Researcher: The target is chorismate mutase from Methanomicrobia.

Target sequence: MDLSAVREEIRKIDLKIAELIKARTDLAIHVYKAKKEQNFAIVDNKQVEDVLRRAEEFAIANGLNSDAMKRIFEILIEMNTDEQERFLREGIE

Starting nanobody, numbered sequentially along the chain: QVQLQESGGGLVQAGGSLRLSCAVSGIDFSKSSFYWYRQAPGKQRELVAIINKYGAIYYADSAKGRFTISRDNTKNTVYLQMDNLKPEDTAVYYCNANRLGRGYWGQGTQVTVSS

Here is the predicted structure of the unmutated complex.
């Protein structure tokens, strides 16, 4: 397998990752509305720990670096929280 | 170990002012977002104000025009200036921080506004 072919496959995977990150972040509006209705704090430690635990378990089960996987999901959670705060500032119902 | 220490609460007459402080240690202050919440006896906790890691600010309707949130990155401290206080502002005020999705809470400071 030549390097050019491998790089093309990586580019295809990168696009899928980006699309999934977008899809995940787009759910922030639904999280925001649900939390607003229930008067929850913006930061939900129980949910965050559940997300990070599942990411770590997946990494361990599949021979991936679990610390790296956890860091990736921390960033994804941060992106989601940033959107929820933006919705608050903009007065989104 | 992350610590948030609120101070500046107390008893004040209606129309008065108080400045709350939240001293923060054990996390990267400049990359953290900060919140003030309050909880009156028998009521649910409610968000009062946000100052995020980018400096963007939000106020709840009950706080707009009367309260000012700020942060001082050199002192690792968050402030809530509360002016024109009303008896309905009586509550325990909590500082809350968010770093990488994890939340940290202070122990709270009591604010009592007499009529």
């Amino acid at each position: 397998m030549d390097l050019s072919a491998v790089r093309e496959e990586i580019r295809k995977i990168d696009l899928k990752i980006a699309e999934l990150i977008k899809a995940r972040t787009d759910l922030a509006i639904h999280v925001y509305k649900a939390k607003k209705e229930q008067n929850f704090a913006i930061v939900d430690n129980k949910q965050v720990e559940d997300v990070l635990r599942r990411a770590e378990e997946f990494a361990i089960a599949n021979g991936l670096n679990s610390d790296a996987m956890k860091r990736i999901f921390e960033i994804l959670i941060e992106m989601n929280t940033d959107e929820q705060e933006r919705f608050l500032r903009e007065g989104i119902e | 170990q992350v610590q948030l220490q609120e101070s500046g609460g107390g008893l004040v007459q209606a129309g008065g002012s108080l400045r709350l402080s939240c001293a923060v240690s054990g996390i990267d202050f400049s990359k953290s977002s900060f919140y003030w919440y309050r909880q009156a006896p028998g009521k649910q906790r409610e968000l009062v104000a946000i100052i995020n890691k980018y400096g963007a600010i939000y106020y709840a309707d009950s706080a707009k025009g009367r309260f000012t949130i700020s942060r001082d990155n050199t002192k690792n401290t968050v402030y809530l200036q509360m002016d024109n206080l009303k008896p309905e502002d009586t509550a325990v005020y909590y500082c809350n921080a968010n770093r990488l999705g994890r939340g940290y809470w202070g122990q709270g400071t009591q604010v009592t506004v007499s009529s």

Modeller: Every structure and outcome here is predicted, and none comes from a binding measurement.

Researcher: Are the binder mutations I57Y, Y58F, G101Y and G103Y together likely to hurt the interaction?

Modeller: Yes, predicted binding is far worse. Originally, Y58 in CDR2 rests against target L88 and R89, and the backbone of G103 in CDR3 hydrogen-bonds to target N45. The mutant has no reliable placement. Tyrosines may crowd the glycine sites, but no single mutation can be blamed. The starting design remains the incumbent, the best so far.

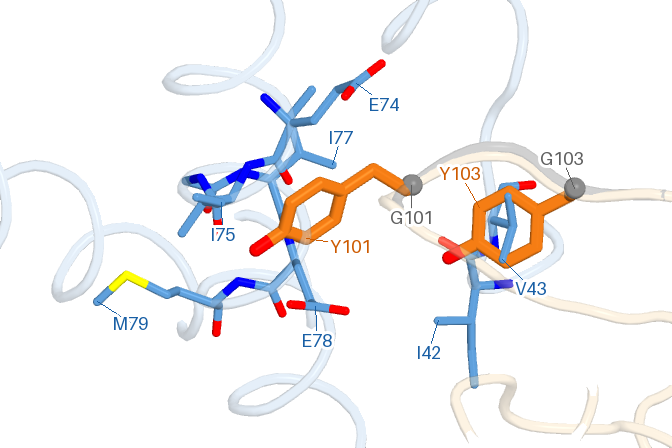
G101Y and G103Y laid onto the earlier design's pose near target V43, E74 and I77, with old side chains gray, new ones orange and target residues blue. These views use one predicted model apiece and draw its polar contacts as dashes; the text goes by what most predictions agree on, which may be fewer bonds.

Researcher: Do A56Q, I57Y, R102S and G103Q make the binder stick better?

Modeller: No, they are expected to worsen binding, so the incumbent stays. A56 lay against target R89, and R102 in CDR3 formed salt bridges with target E49 and E74. Serine cannot supply that charge, but the mutant's position is too uncertain to establish a cause.

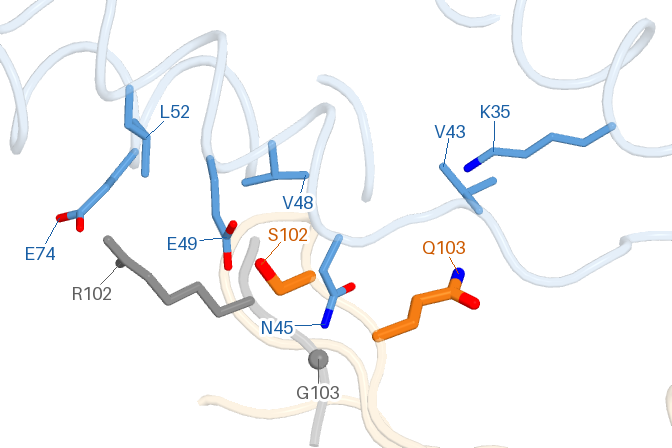
R102S and G103Q near target N45, V48, E49 and E74.

Researcher: Should I worry about Y35R, A56Q, G101I and G103T?

Modeller: Yes, predicted binding falls sharply, and they are dropped. Y35 in CDR1 lay against target I42, V43 and E85 and hydrogen-bonded to E85. Arginine might seem a natural partner for that glutamate, yet this combination yields no trustworthy complex to interpret.

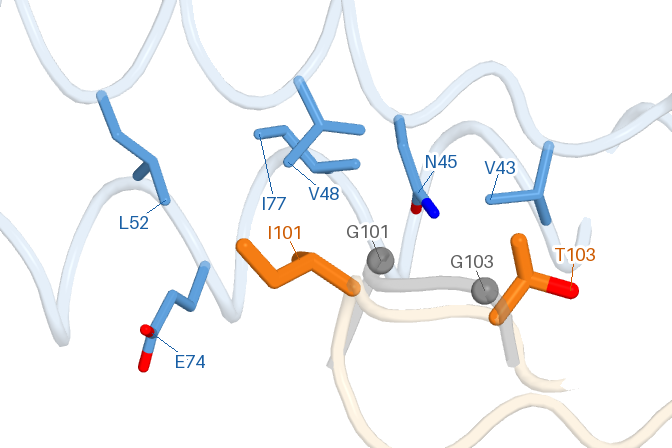
G101I and G103T near target V43, N45, V48 and I77.

Researcher: Do N98V and L100S, both in CDR3, strengthen or weaken the complex?

Modeller: They strengthen it in the prediction, making this the new incumbent. Valine keeps asparagine's contact with target V43 and may suit that nonpolar neighbor better. Position 100 trades leucine's contact with target E74 for a backbone hydrogen bond to E78. Binder N52 gains a hydrogen bond to target E85, while Y35 loses its packing against V43 and E85. Neither mutation can take the credit alone.

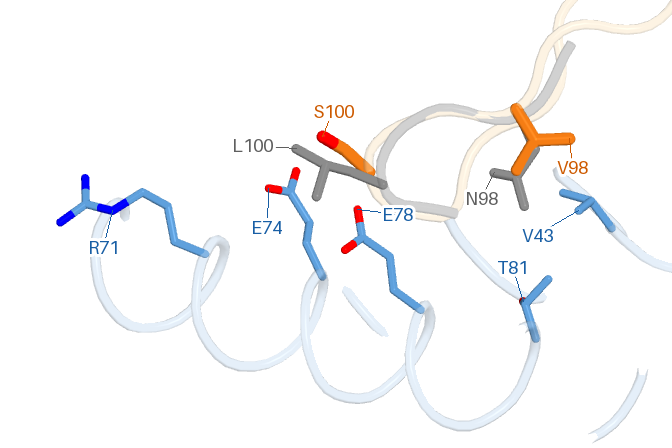
N98V and L100S near target V43, E74 and E78.

Researcher: Are N52Q and G101A likely to hurt?

Modeller: Yes, they probably do, and neither is kept. Q52 in CDR2 retains the hydrogen bond to target E85 and adds one to R89. Where G101 only grazed the target, alanine touches E74 and I77, and its backbone bonds to E78. These apparent gains leave the decline unexplained.

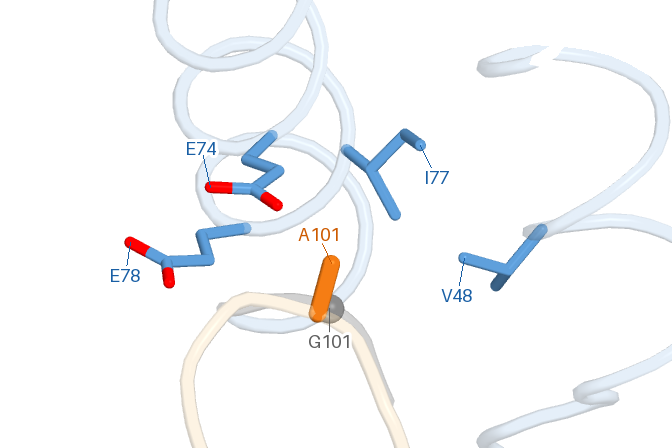
G101A beside target V48, E74, I77 and E78.

Researcher: Does N52D alone improve binding?

Modeller: No, modelled binding worsens, so N52 stays. Aspartate gains a salt bridge with target R89, but replaces the hydrogen bond to E85 with a negative charge beside that glutamate. The repulsion plausibly outweighs the new bridge.

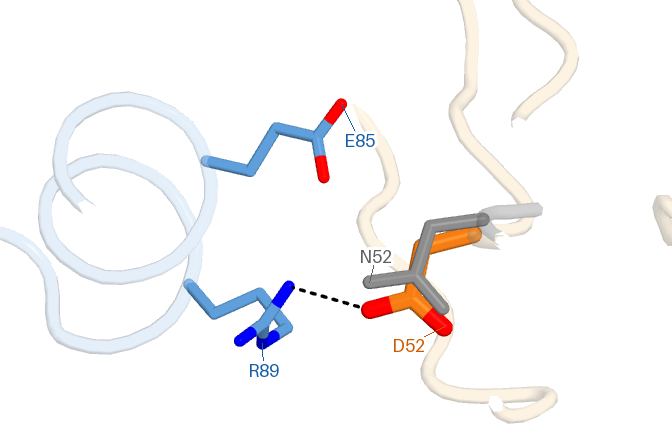
N52D beside target E85 and R89.

Researcher: Could K53R in CDR2 wreck binding?

Modeller: No, it should enhance it, and it joins the incumbent. The incumbent's lysine formed a salt bridge with target D82, whereas arginine bridges both E78 and D82. Its broad, charged tip probably spans these acids, a helical turn apart, more readily.

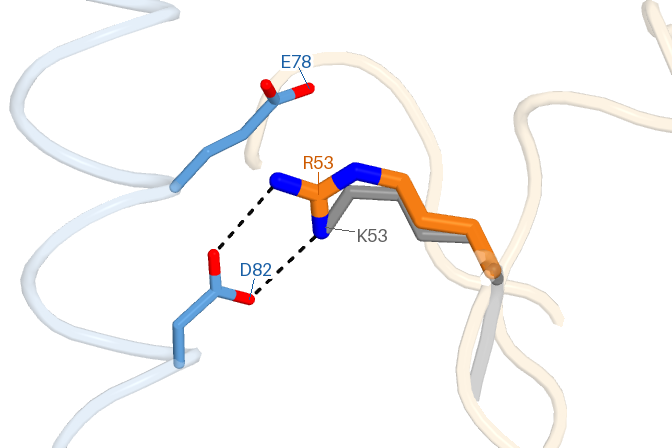
K53R beside target E78 and D82.

Researcher: Does Y58V strengthen or weaken the complex?

Modeller: It is predicted to weaken it, so Y58 remains. Valine still touches target L88 and R89, but binder A56 loses contact with R89, and the framework R45 backbone loses its hydrogen bond to target N39. The larger ring may help seat the whole binder.

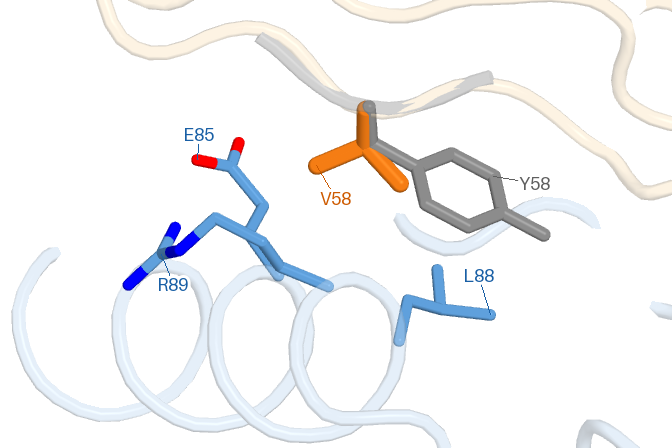
Y58V near target E85, L88 and R89.

Researcher: With R53 now present, is N52D likely to hurt?

Modeller: Yes, predicted binding drops again, and the incumbent stands. Aspartate once more gains a bridge to target R89 while exchanging the E85 hydrogen bond for a like-charge encounter. The S100 backbone also loses its bond to target E78. The repeat suggests that an acid fits poorly here.

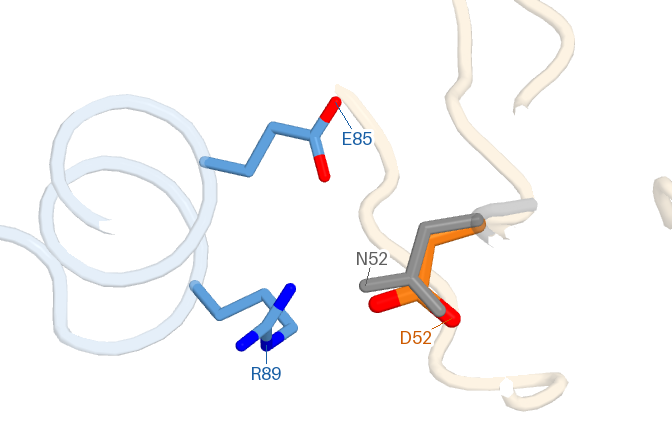
N52D with target E85 and R89.

Researcher: Do Y35H, A56L, S100L and R102W make it stick better?

Modeller: Yes, computed binding improves, and all are carried forward. R102 had salt bridges with target E49 and E74 but sat near the like-charged K70. Tryptophan instead lies across N45, V48, E49 and L52, a partly nonpolar patch that plausibly suits a broad ring. L56 extends alanine's contact with target R89 to E85 and R86. H35 preserves the I42 contact and E85 hydrogen bond, and L100 keeps serine's contacts with E74 and E78. The gain belongs to the set.

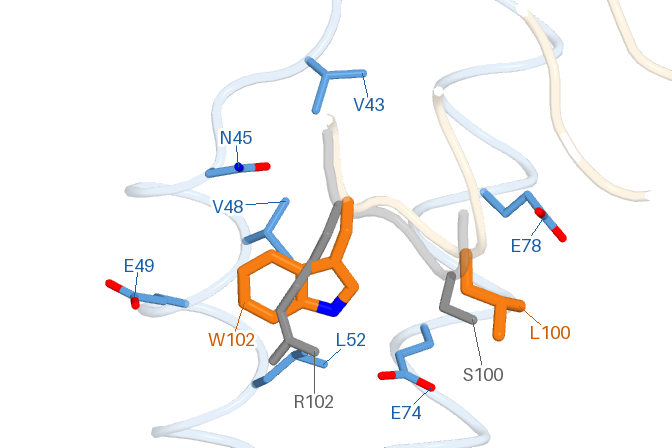
R102W and S100L near target V48, E49, L52, E74 and E78.

Researcher: Should I be concerned about I50L, R53K, L56Q and W102Q?

Modeller: Yes, the prediction is much worse, and the incumbent is unchanged. Q102 retains only target V48 from tryptophan's patch, and K53 loses the bridge to D82. Q56 hydrogen-bonds to target R89 but gives up E85 and R86, while L50 touches E85 as isoleucine did. The losses at 102 and 53 are plausible causes, though neither is isolated.

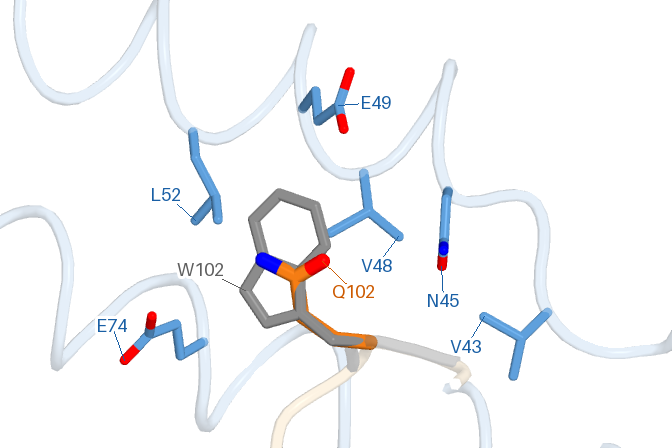
W102Q near target N45, V48, E49 and L52.

Researcher: Do S33H, H35Y, I50L and V98A strengthen or weaken the complex?

Modeller: Together they are predicted to strengthen it and form the new incumbent. In CDR1, S33 hardly reached target E85, whereas histidine lies against it and hydrogen-bonds to both E78 and E85. Y35 keeps histidine's contacts and adds packing against V43 and E85. L50 still meets E85, and A98 largely withdraws from V43. The richer CDR1 contacts may outweigh that retreat and some lost CDR2 packing.

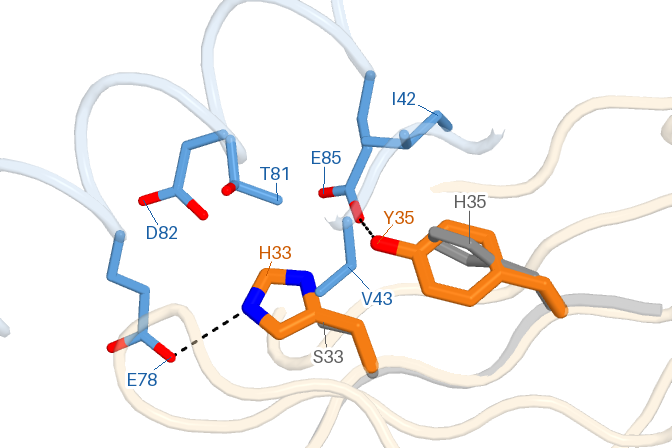
S33H and H35Y near target I42, V43, E78 and E85.

Researcher: Are Y35W, L50F, R53Q and L56Y likely to hurt?

Modeller: Yes, severely in the prediction, so they are discarded. No dependable binding arrangement emerges. Larger rings at 35 and 50 might crowd each other around target E85, and glutamine removes the charge that paired with E78 and D82, but both explanations are conjecture.

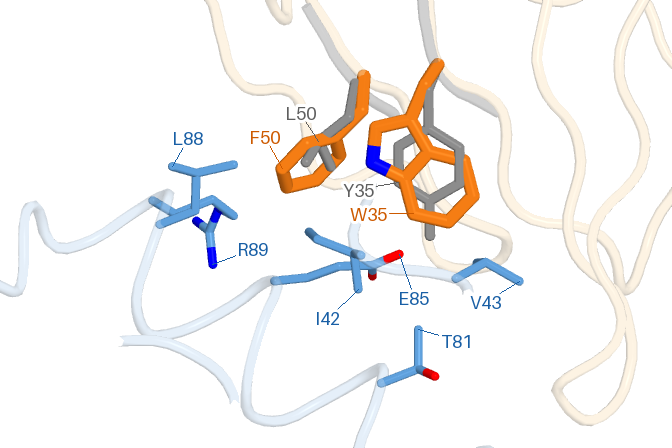
Y35W and L50F near target I42, V43, E85 and L88.

Researcher: Do Y35E and A98N improve binding?

Modeller: No, expected binding is far poorer, and neither is retained. N98 regains contact with target V43, but E35 merely brushes I42, losing tyrosine's packing and its hydrogen bond to E85. Binder H33 also lets go of E78 and E85. An acid is probably ill suited to this acidic neighborhood.

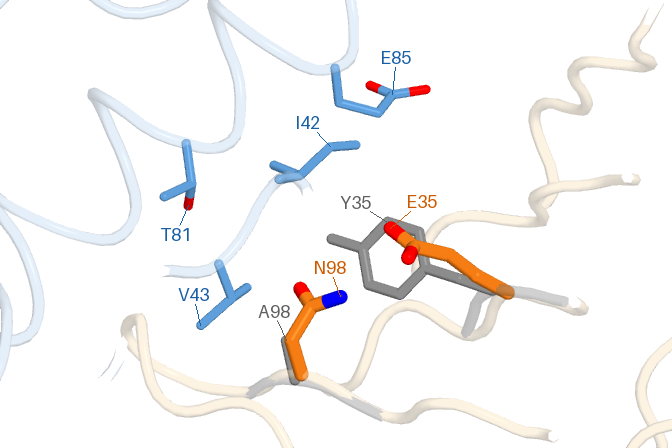
Y35E and A98N near target I42, V43 and E85.

Researcher: Should Y35F with Y58Q worry me?

Modeller: Yes, predicted binding deteriorates greatly, with no convincing placement, so the incumbent holds. Phenylalanine lacks the hydroxyl that bonded to target E85, and glutamine removes the ring that rested on L88. Either loss could matter.

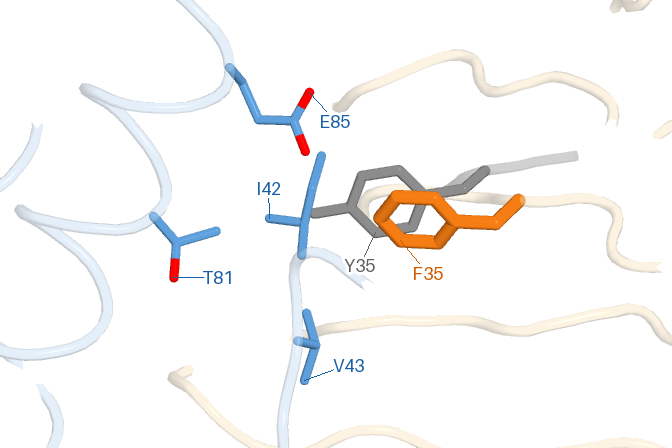
Y35F near target I42, V43 and E85.

Researcher: Do Y35S, Y54M, L56T and W102I strengthen or weaken the complex?

Modeller: They weaken the modelled complex greatly and are set aside. S35 makes no lasting target contact. I102 touches only V48, giving up the rest of tryptophan's patch and the hydrogen bond it makes to E74 in the incumbent. M54 leans on target D82, which tyrosine only skimmed, and T56 still meets R89. Framework Y37 loses target A41 and I42, suggesting that the disruption spreads.

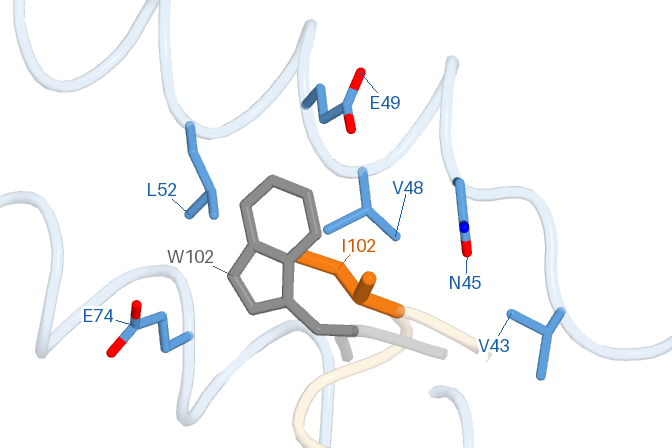
W102I near target V48, E49, L52 and E74.

Researcher: Are Y35T and G103R likely to hurt?

Modeller: Yes, the predicted loss is large, and the incumbent stays. R103 keeps the backbone bond to target N45 and adds contact with V43, but T35 has no stable hold on the target. Binder H33 loses its bond to E78, and Y37 shifts from target A41 and I42 to V43.

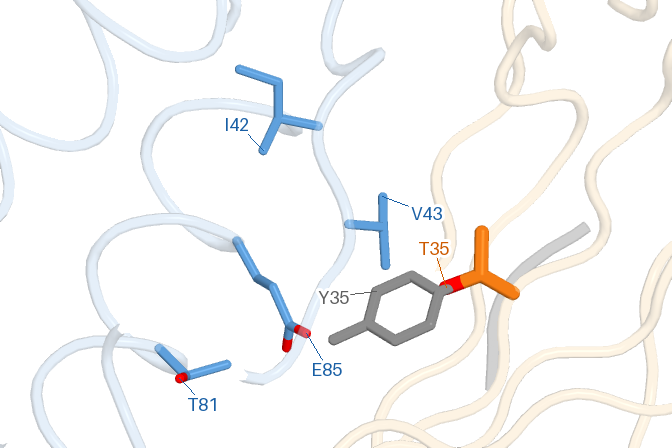
Y35T near target I42, V43 and E85.

Researcher: Does Y35T alone make the binder stick better?

Modeller: No, by itself it makes predicted binding far worse, so Y35 stays. Tyrosine's contacts with target I42, V43 and E85 vanish, along with the bond from binder H33 to E78. Threonine has a hydroxyl but is probably too short to deliver it to E85 or cover the nonpolar residues.

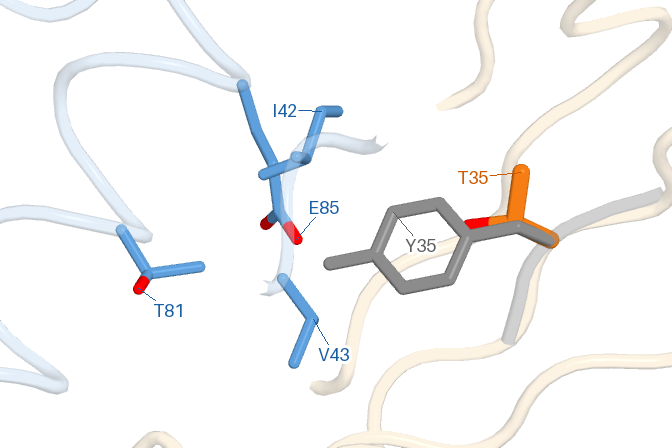
Y35T with target I42, V43, T81 and E85.

Researcher: Which design is best overall?

Modeller: The incumbent, which differs from the start by S33H, I50L, K53R, A56L, N98A and R102W. Its predicted binding is far better than the starting design's, and its interface is modelled with confidence.

Final sequence: QVQLQESGGGLVQAGGSLRLSCAVSGIDFSKSHFYWYRQAPGKQRELVALINRYGLIYYADSAKGRFTISRDNTKNTVYLQMDNLKPEDTAVYYCNAARLGWGYWGQGTQVTVSS

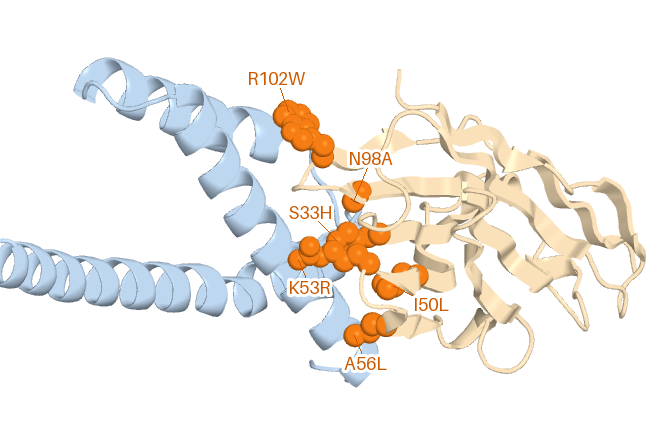
The whole final complex, with the target pale blue, the binder pale orange and side chains that differ from the start as orange spheres.

Researcher: What does this target want from a binder?

Modeller: The predictions favor a ring at binder position 35 that both touches target I42 and hydrogen-bonds to E85. Tyrosine does this, as does histidine in an improved design. Around the target's acidic E78, D82 and E85, they favor hydrogen-bond donors and positive charge: H33, a neutral N52, and arginine over lysine at 53.

They also favor broad side chains against the helices, with Y58 on target L88 and W102 across N45, V48, E49 and L52, although tryptophan's benefit is never isolated. Leucines at 50, 56 and 100 add packing, framework Y37, Q44, R45 and W105 hold the target loop from N39 to I42, and the G103 backbone bonds to N45.

The predictions argue against short or acidic residues at 35, aspartate at 52 and valine at 58. More tentatively, since those mutations come in groups, they argue against shrinking W102 or replacing the glycines at 101 and 103.